Q: The target is an anti-sigma factor antagonist from unclassified Syntrophobacteraceae.

Target sequence: MKINELKNDNVVILELEGRLDSSSLSDIESRLPGLIASGEQNILLDFSRLDYINSAGLRVLILAGKQLRKTGGRIVLCSMQEYIKEVFDISGFSNFFKILGSQSEALEAFR

Starting minibinder: NEELLSEESEEEAVEKIREFLRDIKEIRKEAGLGSPLSYERRYKLAINYFKYYLPNGDKFSKEEIEKILKEVMKQ

In silico complex, binder last:
């Protein structure tokens, strides 16, 4: 799994590529908490190139979202493949995360 | 030993889908989403996992799929 990190104004953008599963968690599992600990409060995850996420990946995202809420920050997700979006919708995680159709739309949510 | 391999494959599928559903349940609790998922929503998650996430899920017949899902939903 590959992460491309960008910053737009006060928003850190992580563009995820490949698979987010038990064998590929190490980068995001260290990077997300590190960004939060360094004081970043606005984090955008772009799923446009992510083809797969399992329960271990979902848990990492929920934990990061909870950590951000403790500091008044927020995490927004965008550009999910439909079959991935379906898991979030059916599971109710769309009530926990704001999920938007594109990176542009998601960046507007921070403004 | 085709019959034995088929039964082990179905049992593995049931176990993987049940584990997924258990994991979703626990993650929902961690997220503060405490109410249980309905039978219908659990069934939809099982189908989604079967279709997109289960390794070699497309090699099962319609009858085998029905058997797997029936077993998964007993809990």
């Amino acid at each position: 799994m590959k992460i491309n990190e960008l910053k737009n104004d006060n928003v850190v953008i992580l563009e995820l590529e490949g698979r987010l599963d038990s064998s590929s968690l190490s980068d995001i599992e260290s990077r997300l908490p590190g960004l939060i600990a360094s004081g970043e409060q606005n984090i955008l995850l772009d799923f446009s190139r992510l083809d797969y996420i399992n329960s271990a990946g979902l848990r990492v995202l929920i934990l990061a979202g909870k950590q951000l809420r403790k500091t008044g920050g927020r995490i927004v997700l965008c550009s999910m493949q439909e079959y991935i979006k379906e898991v979030f919708d059916i599971s109710g995680f769309s009530n926990f995360f704001k999920i938007l159709g594109s990176q542009s739309e998601a960046l507007e949510a921070f403004r | 030993n085709e019959e034995l391999l088929s039964e082990e494959s179905e049992e593995e599928a049931v176990e993987k889908i049940r584990e997924f559903l258990r994991d979703i349940k626990e993650i929902r609790k961690e997220a503060g989403l405490g109410s249980p998922l309905s039978y219908e929503r659990r069934y939809k998650l099982a189908i989604n996992y079967f279709k997109y996430y289960l390794p070699n899920g497309d090699k099962f017949s319609k009858e085998e799929i029905e058997k797997i899902l029936k077993e998964v939903m007993k809990q």

A: All structures and binding outcomes here are computed predictions, not measurements.

Q: What do the binder mutations A31L and N48Q do? A31, in helix 1, touches target I62 and F96. N48, in helix 2, hydrogen-bonds to target E86 and the Y83 backbone.

A: Computed binding goes down, so the starting design remains the baseline. L31 adds target F93, but Q48 loses the Y83 bond, perhaps because its longer side chain misplaces the amide.

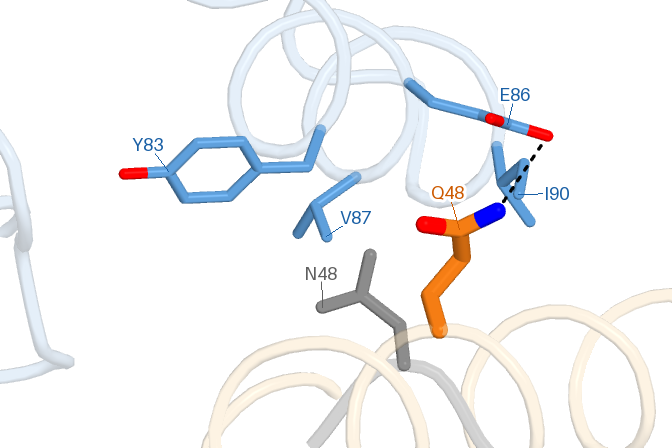
N48Q near target Y83 and E86, with the old side chain gray, the new one orange and target residues blue. Here and below, any dashes link polar atoms that lie close in one sampled model; the discussion ignores those that don't recur across predictions.

Q: What about D23Q with Y53Q? D23, in helix 1, hydrogen-bonds to target S55, and Y53, in helix 2, lies against target Y52, Y83 and V87.

A: Predicted binding is essentially unchanged, and the baseline stays. Q23 bonds to target R59 instead, and Q53 to target Y52. The aromatic ring at 53 seems dispensable.

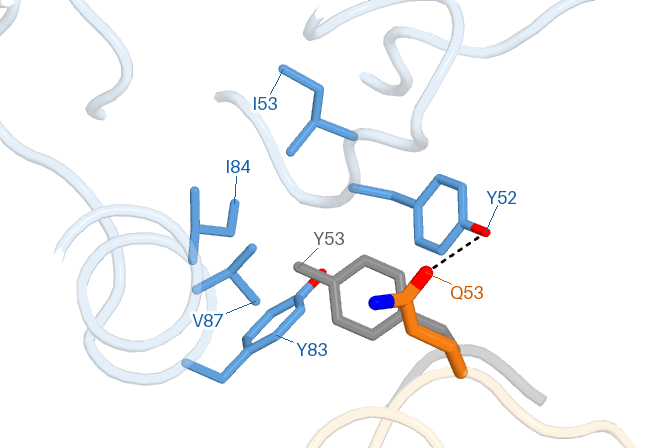
Y53Q beside target Y52, Y83 and V87.

Q: And I27T with R41K? I27, in helix 1, nestles among target S55, R59, I62 and F93. R41, in helix 2, touches target I90 and bonds to its backbone.

A: This variant is a poorer predicted binder. T27 reaches only target L58 and F93, and K41 loses the hydrogen bond. Small, polar threonine probably fills this largely hydrophobic site less well.

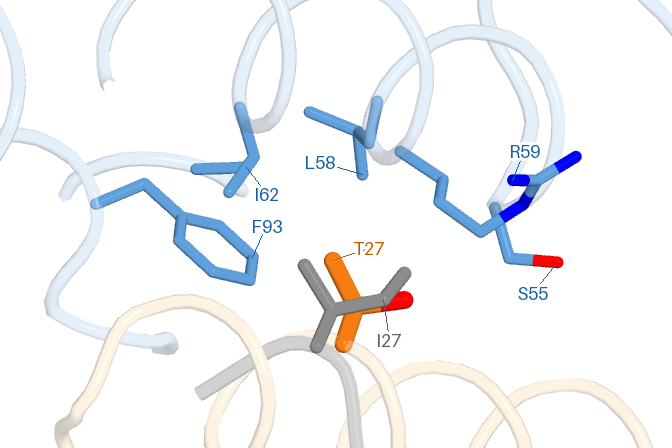
I27T among target L58, R59, I62 and F93.

Q: How do R28Q and K44D fare? R28, in helix 1, bonds to the target's S91 backbone and touches F93. K44, in helix 2, rests on target I90.

A: The calculation disfavors them. Both new residues keep those contacts, though binder R41 loses its backbone bond. Making the binder more negative near target E86 may cost something.

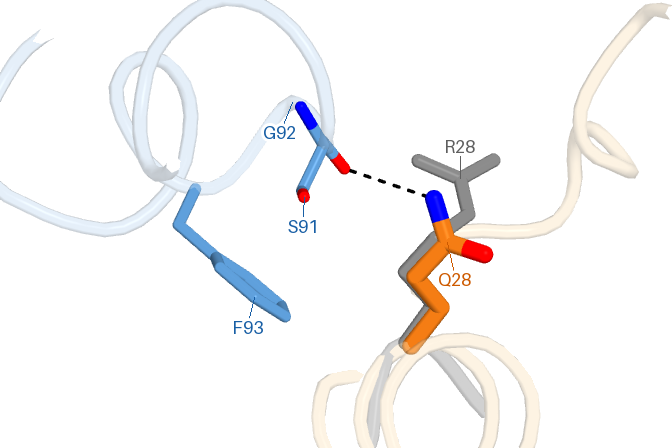
R28Q beside target S91 and F93.

Q: What happens with D23E and L33S? D23 bonds to target S55, while L33, in the loop after helix 1, covers target G92 and F93.

A: Computed binding goes down sharply. E23 keeps its bond, but S33 has no lasting contact, which points to the lost hydrophobic cover as the likelier cause.

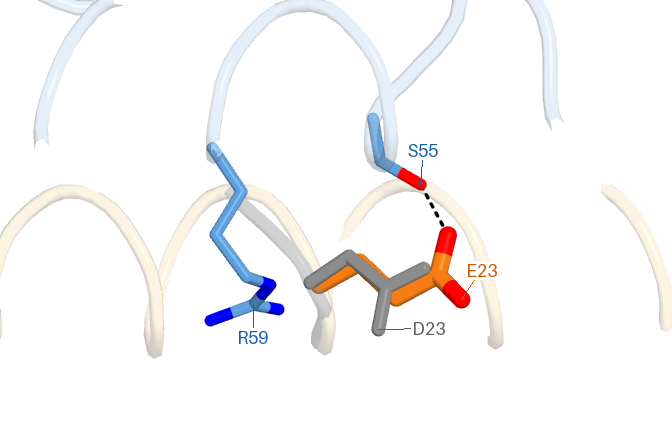
D23E near target S55 and R59.

Q: What about E30L with Y53K? E30, in helix 1, forms a salt bridge with target R59 and a backbone hydrogen bond to K66. Y53 touches target Y52, Y83 and V87.

A: The pair is predicted to improve binding and becomes the baseline. L30 keeps the backbone bond and lies against R59, while K53 touches target Y52 and bonds to the I53 backbone. Nonpolar contact may be worth more than an exposed salt bridge, though either mutation could be responsible.

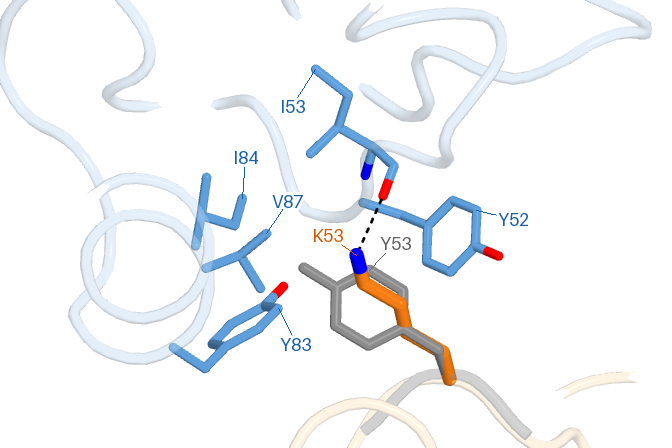
Y53K beside target Y52, I53 and Y83.

Q: And L30E with K53L? L30 rests on target R59 and bonds to K66, and K53 engages target Y52 and I53.

A: Computed binding goes down. The salt bridge returns, and L53 meets target Y52 and Y83 without the I53 bond. Restoring the charge pair evidently cannot offset what is lost.

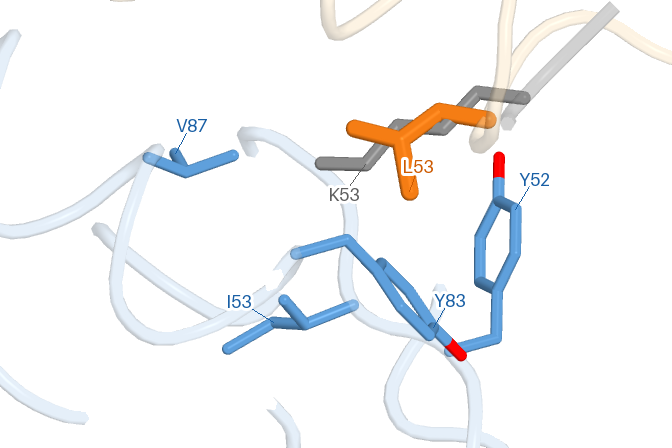
K53L near target Y52, I53 and Y83.

Q: What do I24L, L33N, R41Y and N48I do together? I24, in helix 1, touches target F93, L33 covers G92 and F93, R41 bonds to I90, and N48 to Y83 and E86.

A: They are predicted to impair binding severely. L24 keeps its contact, but N33 disengages, and Y41 and I48 touch the target without hydrogen-bonding. Any of these losses could contribute.

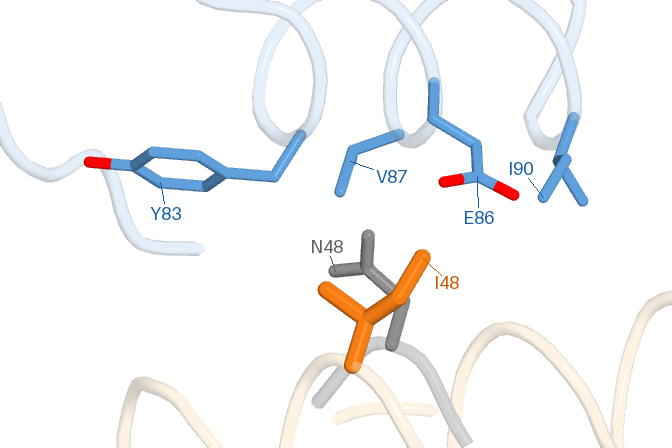
N48I beside target Y83 and E86.

Q: How about L30N, A31Q, L33H and Y52F? L30 touches target R59, A31 meets I62 and F96, and L33 covers G92 and F93. Binder Y52, in helix 2, rests on target Y83.

A: The calculation strongly disfavors this variant. F52 spreads onto target Y52, I84 and V87, but N30 loses contact, Q31 bonds to K66 instead of packing, and H33 only grazes G92. Polar side chains probably suit this hydrophobic patch poorly.

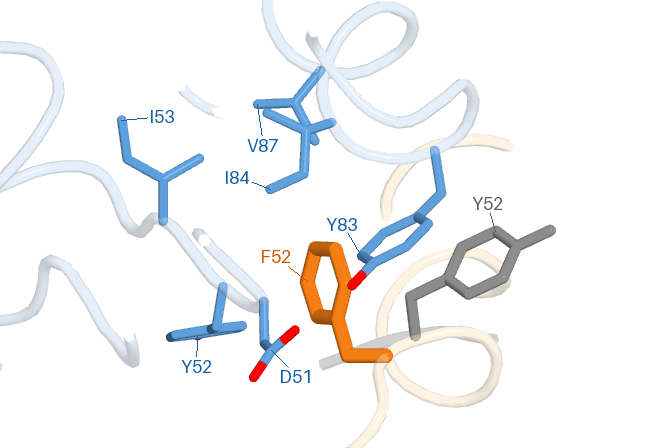
Binder Y52F among target Y52, Y83, I84 and V87.

Q: What of I24V, R28K, N48Q and K53E? I24 touches target F93, R28 bonds to S91, N48 to Y83 and E86, and K53 to I53.

A: This is a much poorer predicted binder. V24 and K28 keep their contacts, but Q48 again loses the Y83 bond, and E53 bonds to target Y52 instead of I53. Those lost backbone bonds may matter, but hardly explain so large a drop.

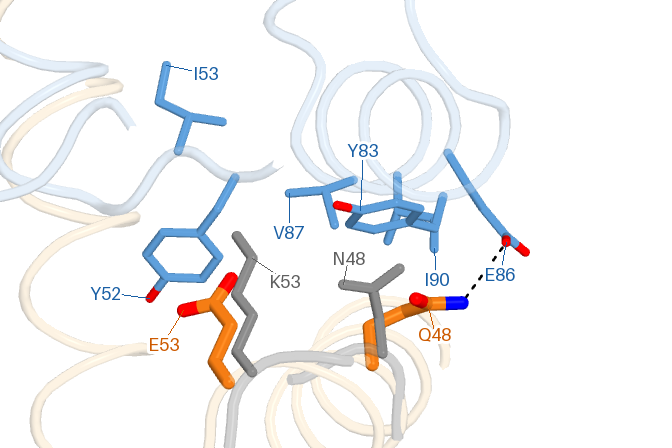
N48Q and K53E near target Y52, I53, Y83 and E86.

Q: And L5K, L33F, Y52H and I65A? L5 in helix 1 and I65 in helix 3 make no lasting target contact. L33 covers target G92 and F93, and binder Y52 touches target Y83.

A: Computed binding goes up, and all four mutations enter the baseline. F33 extends to target N95, H52 stays on Y83, and L30 shifts from R59 onto I62, L63 and K66. K5 and A65 remain off the interface. Broader hydrophobic contact plausibly outweighs the backbone bonds that R41 and K53 lose, though no mutation can be credited alone.

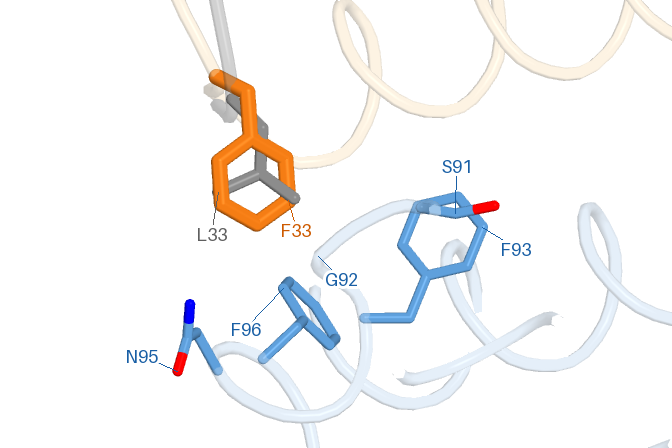
L33F against target G92, F93 and N95.

Q: What do H52M and K53W do? H52 rests on target Y83, and K53 on target Y52.

A: The calculation disfavors them heavily. M52 keeps Y83 and W53 adds target I53, Y83 and V87, but binder N48 loses its Y83 bond. The extra bulk may displace helix 2, so more contact need not help.

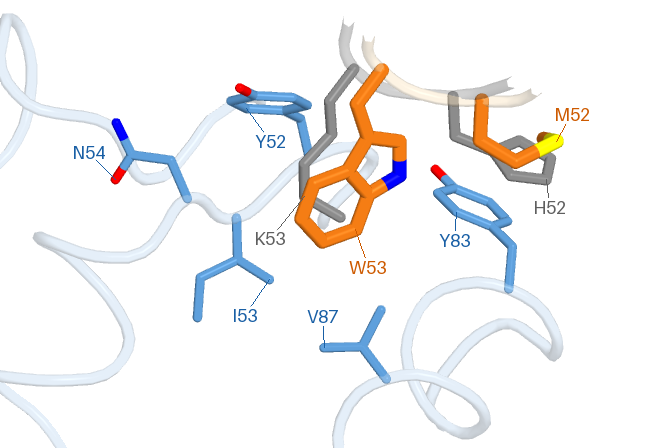
K53W and H52M near target Y52, I53, Y83 and V87.

Q: How about D23E, I24L, F33R and H52Y? D23 bonds to target S55, I24 brushes L58, S91 and F93, F33 covers G92, F93 and N95, and H52 touches Y83.

A: Computed binding goes down steeply. L24 and binder Y52 sit against the target, but E23 loses its bond, R33 only skims G92, and L30 slips off I62 and K66. As with serine, asparagine and histidine, a polar residue at 33 seems unable to hold this patch.

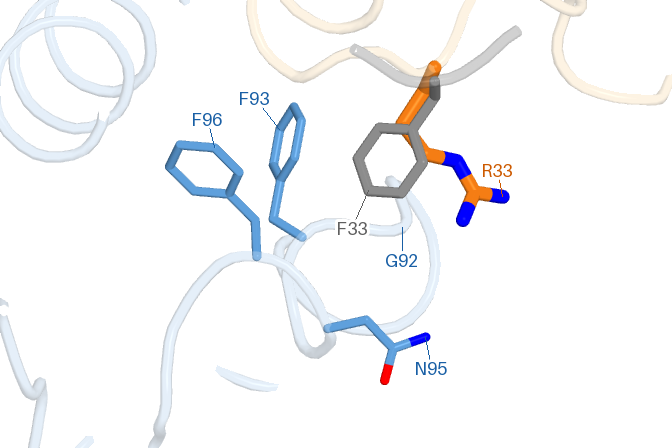
F33R near target G92, F93 and N95.

Q: What about I24V, I27A, R28Q and N48H? I24 brushes target F93, I27 sits among S55, R59, I62 and F93, R28 bonds to S91, and N48 to Y83 and E86.

A: They make a far poorer predicted binder. V24 and Q28 change little, H48 loses the E86 bond, and A27 retains only F93. Shrinking residue 27 probably leaves a gap, as threonine may have.

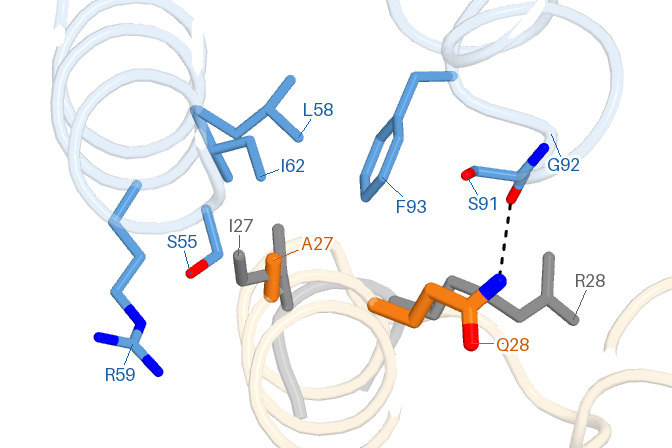
I27A and R28Q near target I62, S91 and F93.

Q: And L30P with H52Y? L30 lies on target I62, L63 and K66 and bonds to K66 through its backbone. H52 touches target Y83.

A: The pair is predicted to impair binding greatly. Binder Y52 keeps Y83, but P30 loses its hold entirely. Proline lacks a backbone NH and probably distorts the end of helix 1.

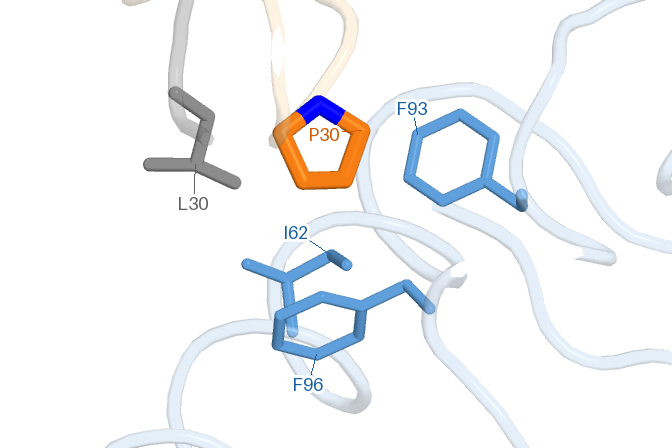
L30P near target I62, F93 and F96, with the old binder laid onto the new pose.

Q: How do L30Q, L37I, R41I and H52Y fare? L30 lies on target I62, L63 and K66, loop residue L37 on S91, R41 on I90, and H52 on Y83.

A: Computed binding goes down a long way. Q30 keeps the K66 bond but trades its packing for a bond to target R59. I37 disengages, I41 scarcely reaches I90, and binder Y52 stays on Y83. Lost packing is a likely cause, although H52Y, present in other much poorer variants, may contribute.

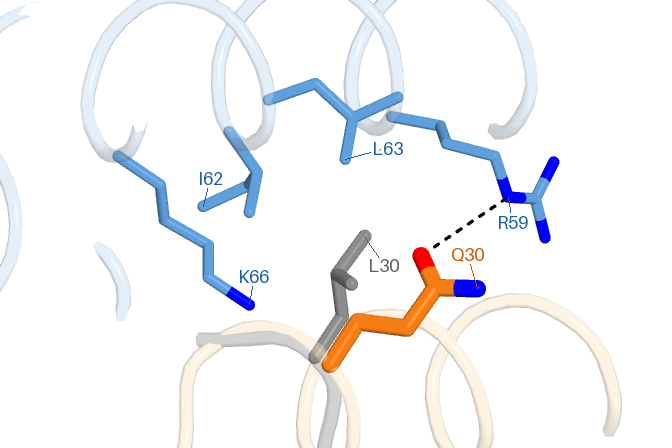
L30Q beside target R59, I62, L63 and K66.

Q: Which design comes out best?

A: The baseline carrying L5K, E30L, L33F, Y52H, Y53K and I65A. It is a far better predicted binder than the start, with a confidently modelled interface.

Final sequence: NEELKSEESEEEAVEKIREFLRDIKEIRKLAGFGSPLSYERRYKLAINYFKHKLPNGDKFSKEEAEKILKEVMKQ

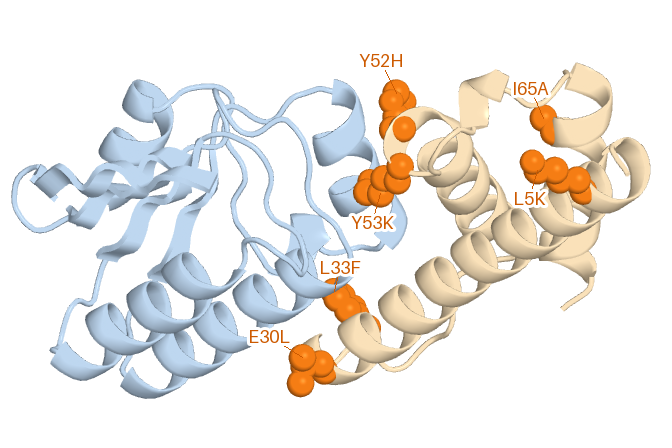
The final complex, with the target pale blue, the binder pale orange and side chains that differ from the start as orange spheres.

Q: What does this target want from a binder?

A: The predictions favor hydrophobic cover over target I62, L63, F93 and F96, supplied by binder I27, L30, a small A31 and an aromatic F33. Along helix 2, the long side chains of R41, K44 and L45 rest on target I90, with L45 also reaching V87.

Polar groups fit where they find partners: binder D23 with target S55, R28 with the S91 backbone, and N48 with both E86 and the Y83 backbone. Binder H52 and K53 suit the target's Y83 and Y52.

The calculation disfavors variants with polar residues at 33, smaller ones at 27, proline or polar residues at 30, replacements for N48, or tryptophan at 53. Because mutations always came in groups, these preferences are inferences, best supported where a pattern recurs, as at 33.